# A helical minibinder on a methyltransferase surface

The starting design is an 87-residue minibinder that rests helices 1 and 3 against its target, a class I SAM-dependent methyltransferase from Campylobacterales.

Target sequence: MSNIYHFYKIFFKKFNIKTISDVGCGDWQFSKNIDFSGISYTGYDVANFVITRNLKNFLAHNINFMCYDGDFDKVKDADLLICKDVLQHLDNDKISHFIANLPRFKYALIANDLLDSPSLNAQINTGQYRPLNLRKEPFNLSCEPVFWIKRMPKEPDICVMLWQNNK

Starting binder: GAEEAFERAVSLFIRAARLVVRYVEEGGDVRAVYEEFMRLFRRFLEAFRAYLEAMGGRPDPAELHNLEAMADNARLQAEQLEEELRR

Predicted starting complex, target first:
Amino acid sequence: MSNIYHFYKIFFKKFNIKTISDVGCGDWQFSKNIDFSGISYTGYDVANFVITRNLKNFLAHNINFMCYDGDFDKVKDADLLICKDVLQHLDNDKISHFIANLPRFKYALIANDLLDSPSLNAQINTGQYRPLNLRKEPFNLSCEPVFWIKRMPKEPDICVMLWQNNK
Amino acid sequence: GAEEAFERAVSLFIRAARLVVRYVEEGGDVRAVYEEFMRLFRRFLEAFRAYLEAMGGRPDPAELHNLEAMADNARLQAEQLEEELRR
């Protein structure tokens, strides 16, 4: 099984990533194991308590965290946008807004549960959940799977998709 | 030089951020916290300005991204403290 942290290390070097904005950084239990040496990272989350704890536990020379209201327009431009396990909880209009913001970045790594399901890409109320495949309707995003995180039996695998700015 | 200005800016922001974290966890006199936070933030902005001058219009992208994110965070924290003062 490929190591996701090794994937990030190779990716950052291959694509010369120097700046990262991470939308929905959460409590940083996953990301604390990623090597961000030489990279300016900012994590965003709507939960002020989470951001305060991240500042206490993980703030460093090159690592910062910011509470925001969920408006993707307020996320700072960077070489790489990371968005892991966020969009599955947003209604389709908010996902479309996220996609409209992608051209502000050189690359995006977008991670979602991927399961062939009648509920795939279904419209939901924000805060609910369904699996997503951004390559399919209604999104039709030009992105490609680049890594799979295998999970427990009966749980959907997480697919990391790469979006590249072609401008 | 530029390296010294960058490190000073980062150090000042970290001190300001720790002040707010301590206030959130332990409470305290919000007016005193706000005044000290703003003192650190103004010094941060001075160091940021010095960094930009030393780099002569060619700031390192990662360093600039970092300092800009710190400035945005500090501005948000100042606004939240001001709101608490008016409560």

On binder helix 1, V10, F13 and I14 cover the target loop around L59 and H61, while V21, V24 and E25 meet the target helix bearing T52 and K56. Binder helix 3, from A62 to L76, crosses the target's strands, hydrogen-bonding to target S40, N64 and F65 and packing against target M66 and C67.

All structures and binding effects here are predictions from modelled interfaces, not measurements. Each design applies swaps to the baseline, the best binder so far.

## The margins of the interface

When E83->R is introduced into the baseline, predicted binding is essentially unchanged. Neither side chain keeps a contact with the target from this end of helix 3. Elsewhere, binder N73 gains packing against target M66, and binder E68 loses its salt bridge to target K76. E83 stays.

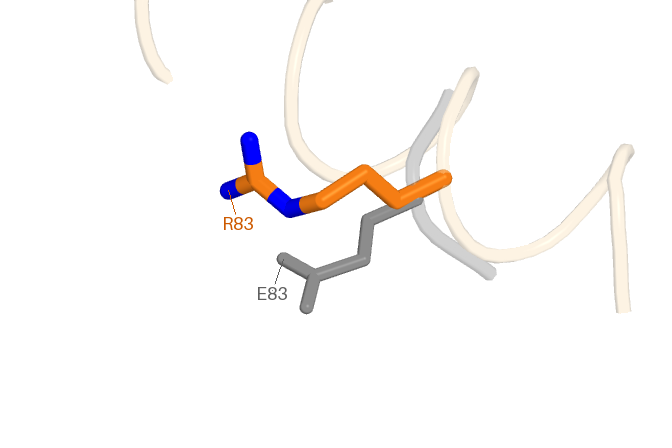
E83->R, with no target residue near enough to draw; close-ups show old side chains in gray, new ones in orange and target residues in blue. Dashes in these pictures mark polar contacts in a single prediction; a bond that most other predictions lack is treated as absent in the text.

Computed affinity following E7->T turns out about the same. This helix 1 position makes no lasting target contact as glutamate or as threonine, which may explain the indifference. The baseline keeps E7.

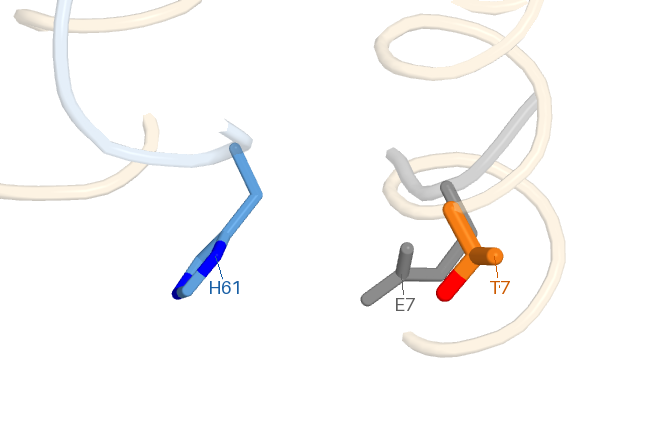
E7->T beside target H61.

## Facing the target's L59 loop and neighboring helix

Consider F6->T + M70->T, which is predicted to worsen binding greatly. Binder F6 on helix 1 has no regular target partner, and M70 on helix 3 only grazes target H61 and N64, yet the variant cannot be placed reliably. These large hydrophobic residues may support the binder's own fold, though their effects are not separated. Both swaps are dropped.

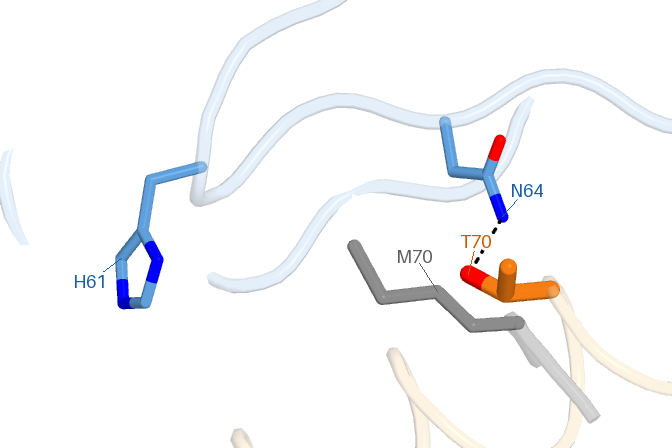
M70->T with target H61 and N64.

The pair E25->Q + M70->R makes the modelled binder hold the target far less well, with no dependable docking. Neutral glutamine cannot reproduce the salt bridge from binder E25 to target K56, and arginine brings a long, charged side chain near target H61. Either could contribute, and neither is kept.

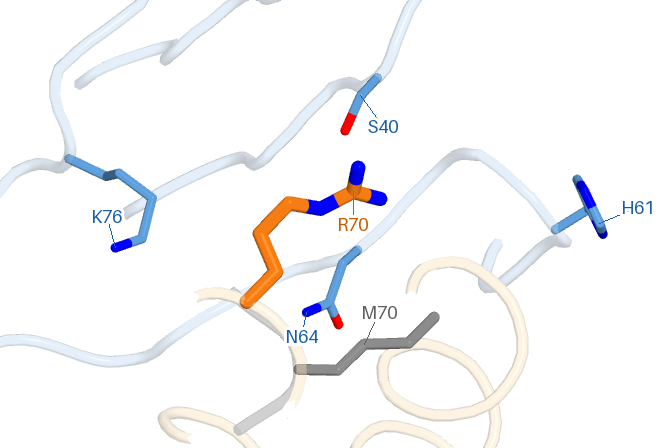
M70->R laid onto the earlier pose, with target S40, H61, N64 and K76.

For I14->L, the prediction is a setback. Binder I14 lies against target L59, whereas the leucine design has no clear placement. Both side chains are hydrophobic and equal in size, so branching may matter here. I14 remains.

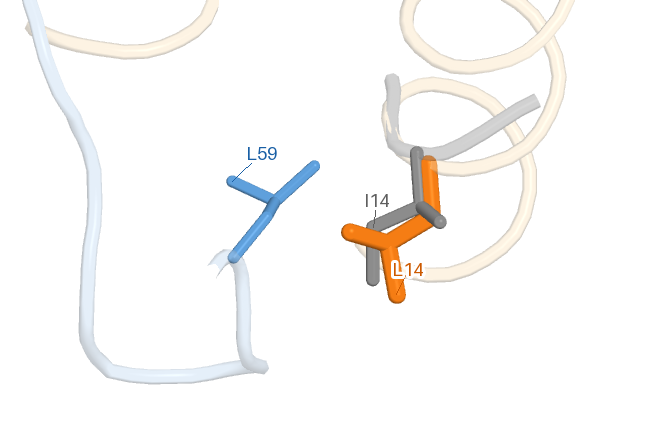
I14->L opposite target L59.

## Early helix 3 and the contact face of helix 1

Per the model, A62->V probably boosts affinity for the target. Early in helix 3, alanine offers a backbone hydrogen bond to target S40; valine instead packs against target K18 and S40. Binder H65 gains a hydrogen bond to the backbone of target D77, and binder N66 adds packing and hydrogen bonding with target S40, although binder D72 loses its salt bridge to target K76. The added bulk seems to seat this end of the helix better. V62 enters the baseline.

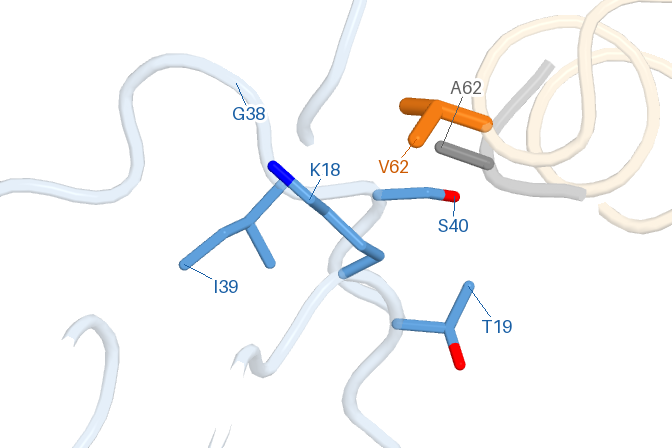
A62->V among target K18, T19, G38, I39 and S40.

When E25->R is introduced into this baseline, predicted binding weakens, and the binder's position becomes uncertain. The swap replaces the negative partner of target K56 with a positive residue, plausibly turning attraction into repulsion. E25 is retained.

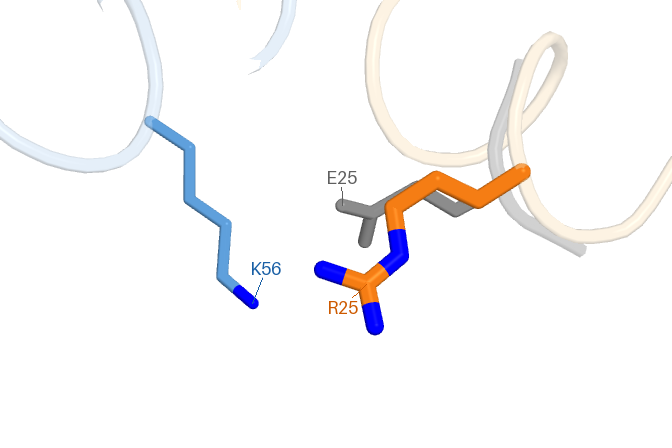
E25->R facing target K56.

Expected affinity following I14->M + V21->E turns out much lower, and no convincing arrangement emerges. In the baseline, binder I14 meets target L59, and binder V21 rests on target T52 and K56. Flexible methionine may fit poorly, and burying glutamate may be costly even beside a lysine. The effects cannot be separated, and both swaps are discarded.

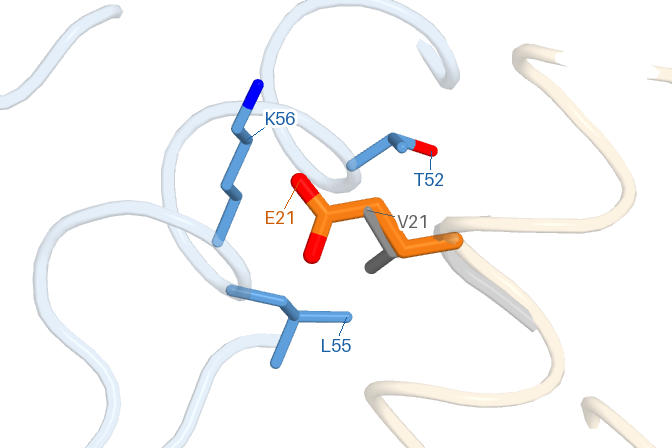
V21->E superimposed on the earlier pose, with target T52, L55 and K56.

## The middle of helix 3 across the strands

Consider H65->N, which tends to improve binding in the model. Like histidine, asparagine packs against target T19, S40 and K76 and hydrogen-bonds to that serine, but the bond to the backbone of target D77 is absent here. Binder N66 shifts its packing from target S40 to target N62. A smaller polar group may fit more comfortably, though the contacts do not clearly explain the gain. N65 is carried forward with V62.

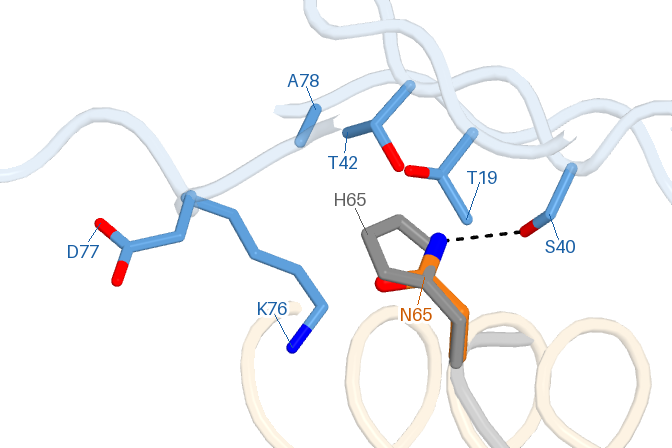
H65->N with target T19, S40, T42, K76, D77 and A78.

On its own, M70->R makes predicted binding far worse. Methionine now packs against target H61, and the arginine design has no trustworthy placement. A longer, charged side chain seems hard to accommodate among these neighbors. The baseline is unchanged.

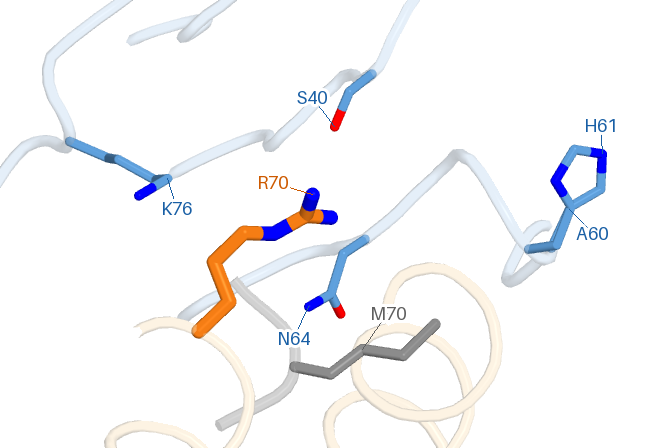
M70->R overlaid on the earlier pose, with target S40, A60, H61, N64 and K76.

For A69->V + M70->R, the computed result is a large setback, with the docking unresolved. Binder A69 lies close enough to the strands for its backbone to hydrogen-bond with target N64, so valine might crowd them. However, replacing the methionine beside target H61 with arginine already does great harm alone, so we learn only that valine brings no rescue. Neither swap is adopted.

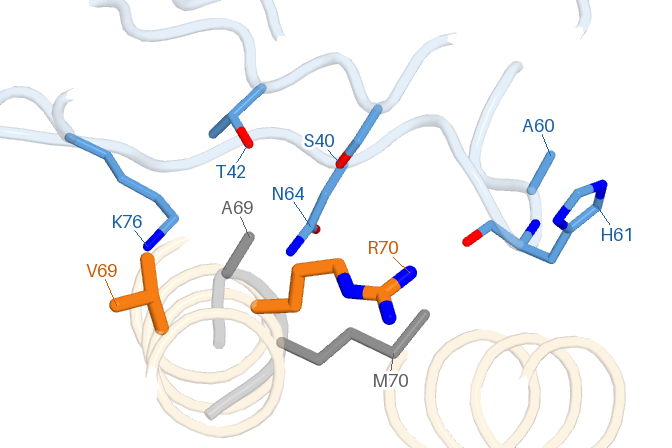
A69->V + M70->R laid onto the earlier pose, with target S40, T42, A60, H61, N64 and K76.

Per the model, N66->D + A69->Q probably lowers affinity sharply, leaving no reliable complex. Binder N66 hydrogen-bonds to target S40 and the backbone of target H61, and aspartate lacks its side-chain donor. Glutamine meanwhile adds bulk where binder A69 approaches target N64. Either change might disturb this close fit, and both are set aside.

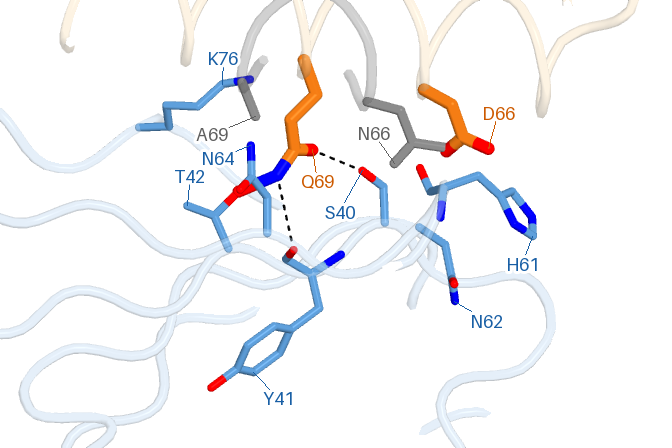
N66->D + A69->Q with target S40, Y41, T42, H61, N62, N64 and K76.

## Around target M66 and the adjoining loop

When I14->L + D72->P is introduced, modelled binding is greatly weakened and the binder finds no definite seat. The original residues contact target L59 and M66, respectively. Leucine was unfavorable alone on an earlier baseline, and proline, lacking a backbone NH, may additionally distort helix 3. Neither is kept.

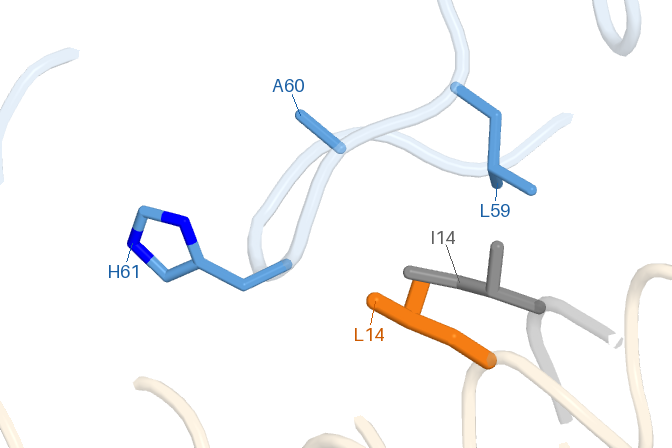
I14->L near target L59, A60 and H61.

Predicted affinity following R39->E + N73->Q turns out higher. Binder position 39, on helix 2, has no persistent target contact before or after. On helix 3, Q73 preserves the hydrogen bond to the backbone of target F65 and the packing against target M66, but gives up the bond to target N64. Glutamine's longer reach or the altered surface charge might help; the contacts do not settle it. Both swaps join the baseline.

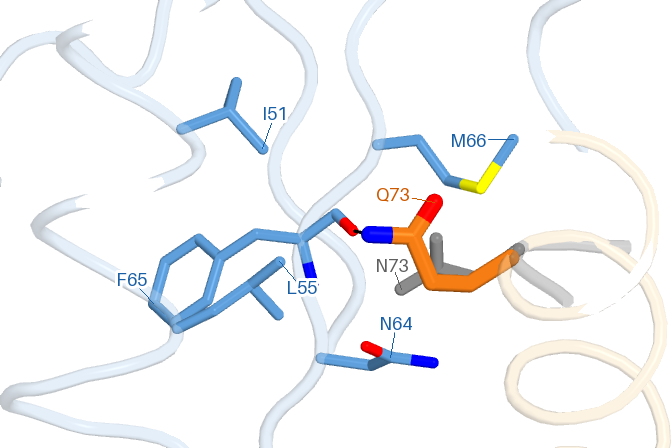
N73->Q with target I51, L55, N64, F65 and M66.

Consider L76->N, which tends to worsen computed binding. Leucine, farther along helix 3, sits against target C67. Asparagine instead touches target M66 and hydrogen-bonds to the backbone of target C67. That bond may not repay the cost of stripping water from an amide and losing hydrophobic contact. L76 stays.

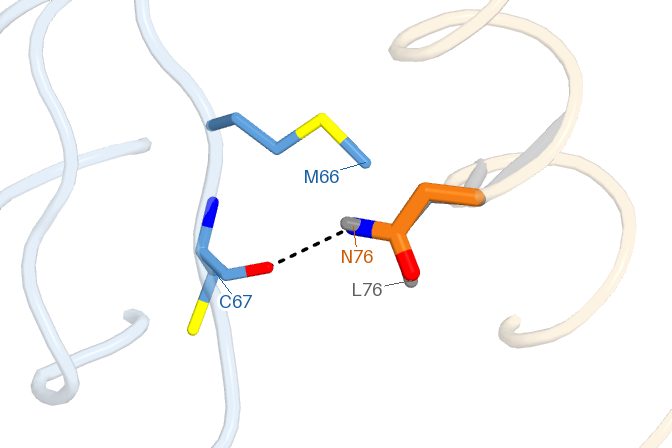
L76->N beside target M66 and C67.

Applied to the current baseline, M70->R makes expected binding much poorer. Methionine again rests on target H61, and the arginine variant again cannot be positioned with confidence. Binder E39 and Q73 evidently do not ease the difficulty, and the swap is dropped.

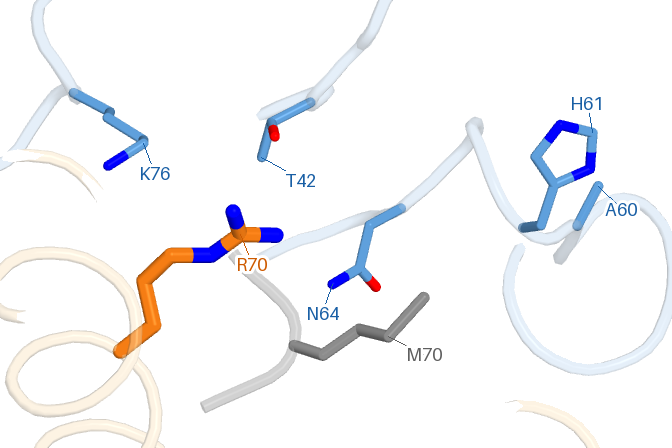
M70->R superimposed on the earlier pose, with target T42, A60, H61, N64 and K76.

For F13->H + M70->R, the prediction is an improvement. Binder H13 keeps phenylalanine's contact with target L59 but not with target N64. Binder R70 trades methionine's packing for hydrogen bonds to the backbone of target A60 and H61. Binder E7 now packs and hydrogen-bonds with target H61, and binder I14 reaches target A60, while binder V62, N65 and N66 lose some contact with target S40.

Since arginine alone fares badly on the same baseline, its acceptance depends on the swap at position 13. Perhaps the smaller, more polar histidine lets it reach the loop backbone. Histidine is never tested alone, so its separate value is unknown. Both swaps are kept.

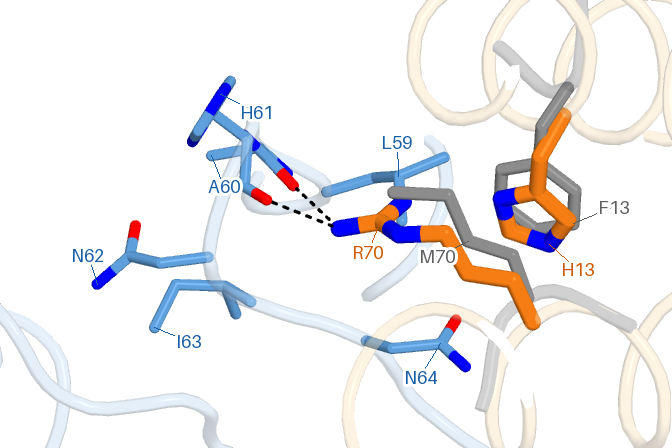
F13->H + M70->R with target L59, A60, H61, N62, I63 and N64.

## The whole interface

The best design carries F13->H + R39->E + A62->V + H65->N + M70->R + N73->Q. It is predicted to bind far better than the start, with a confidently modelled interface.

Final binder: GAEEAFERAVSLHIRAARLVVRYVEEGGDVRAVYEEFMELFRRFLEAFRAYLEAMGGRPDPVELNNLEARADQARLQAEQLEEELRR

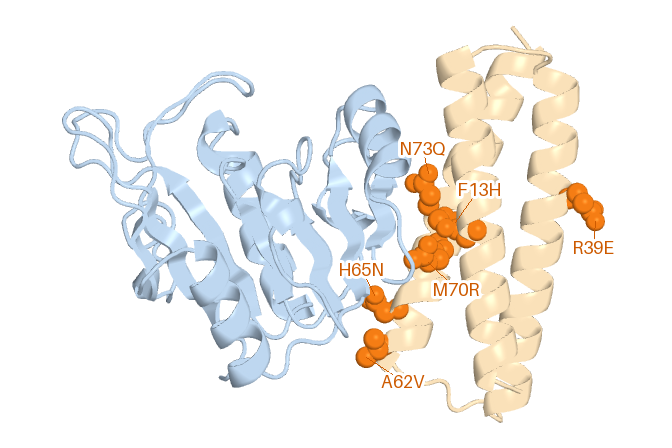
The final complex, with the target pale blue, the binder pale orange and side chains that differ from the start as orange spheres.

On binder helix 1, the predictions favor well-shaped hydrophobic residues: V10 against target H61, I14 against target L59 and A60, and V21 and V24 around target T52. They also favor a negative E25 opposite target K56. Of these, only positions 14 and 25 are probed by single swaps.

On binder helix 3, they favor valine at 62 beside target K18 and T19, neutral amides at 65 and 66 around target S40, and probably a small residue at 69. Farther along, binder Q73 packs against target L55 and M66 in the final model, and hydrophobic L76 covers target M66 and C67. Binder E68 pairs with target K76, and binder Q80 hydrogen-bonds to target N48, though neither is varied. Binder positions 13 and 70 are best chosen together: arginine at 70 is favored alongside histidine at 13, and disfavored in every design that keeps phenylalanine there.

The predictions argue against leucine at binder position 14, a positive charge at 25 and asparagine at 76. With less certainty, because the swaps come in pairs, they also discourage acidic residues at 21 and 66, threonines at 6 and 70, and proline within helix 3.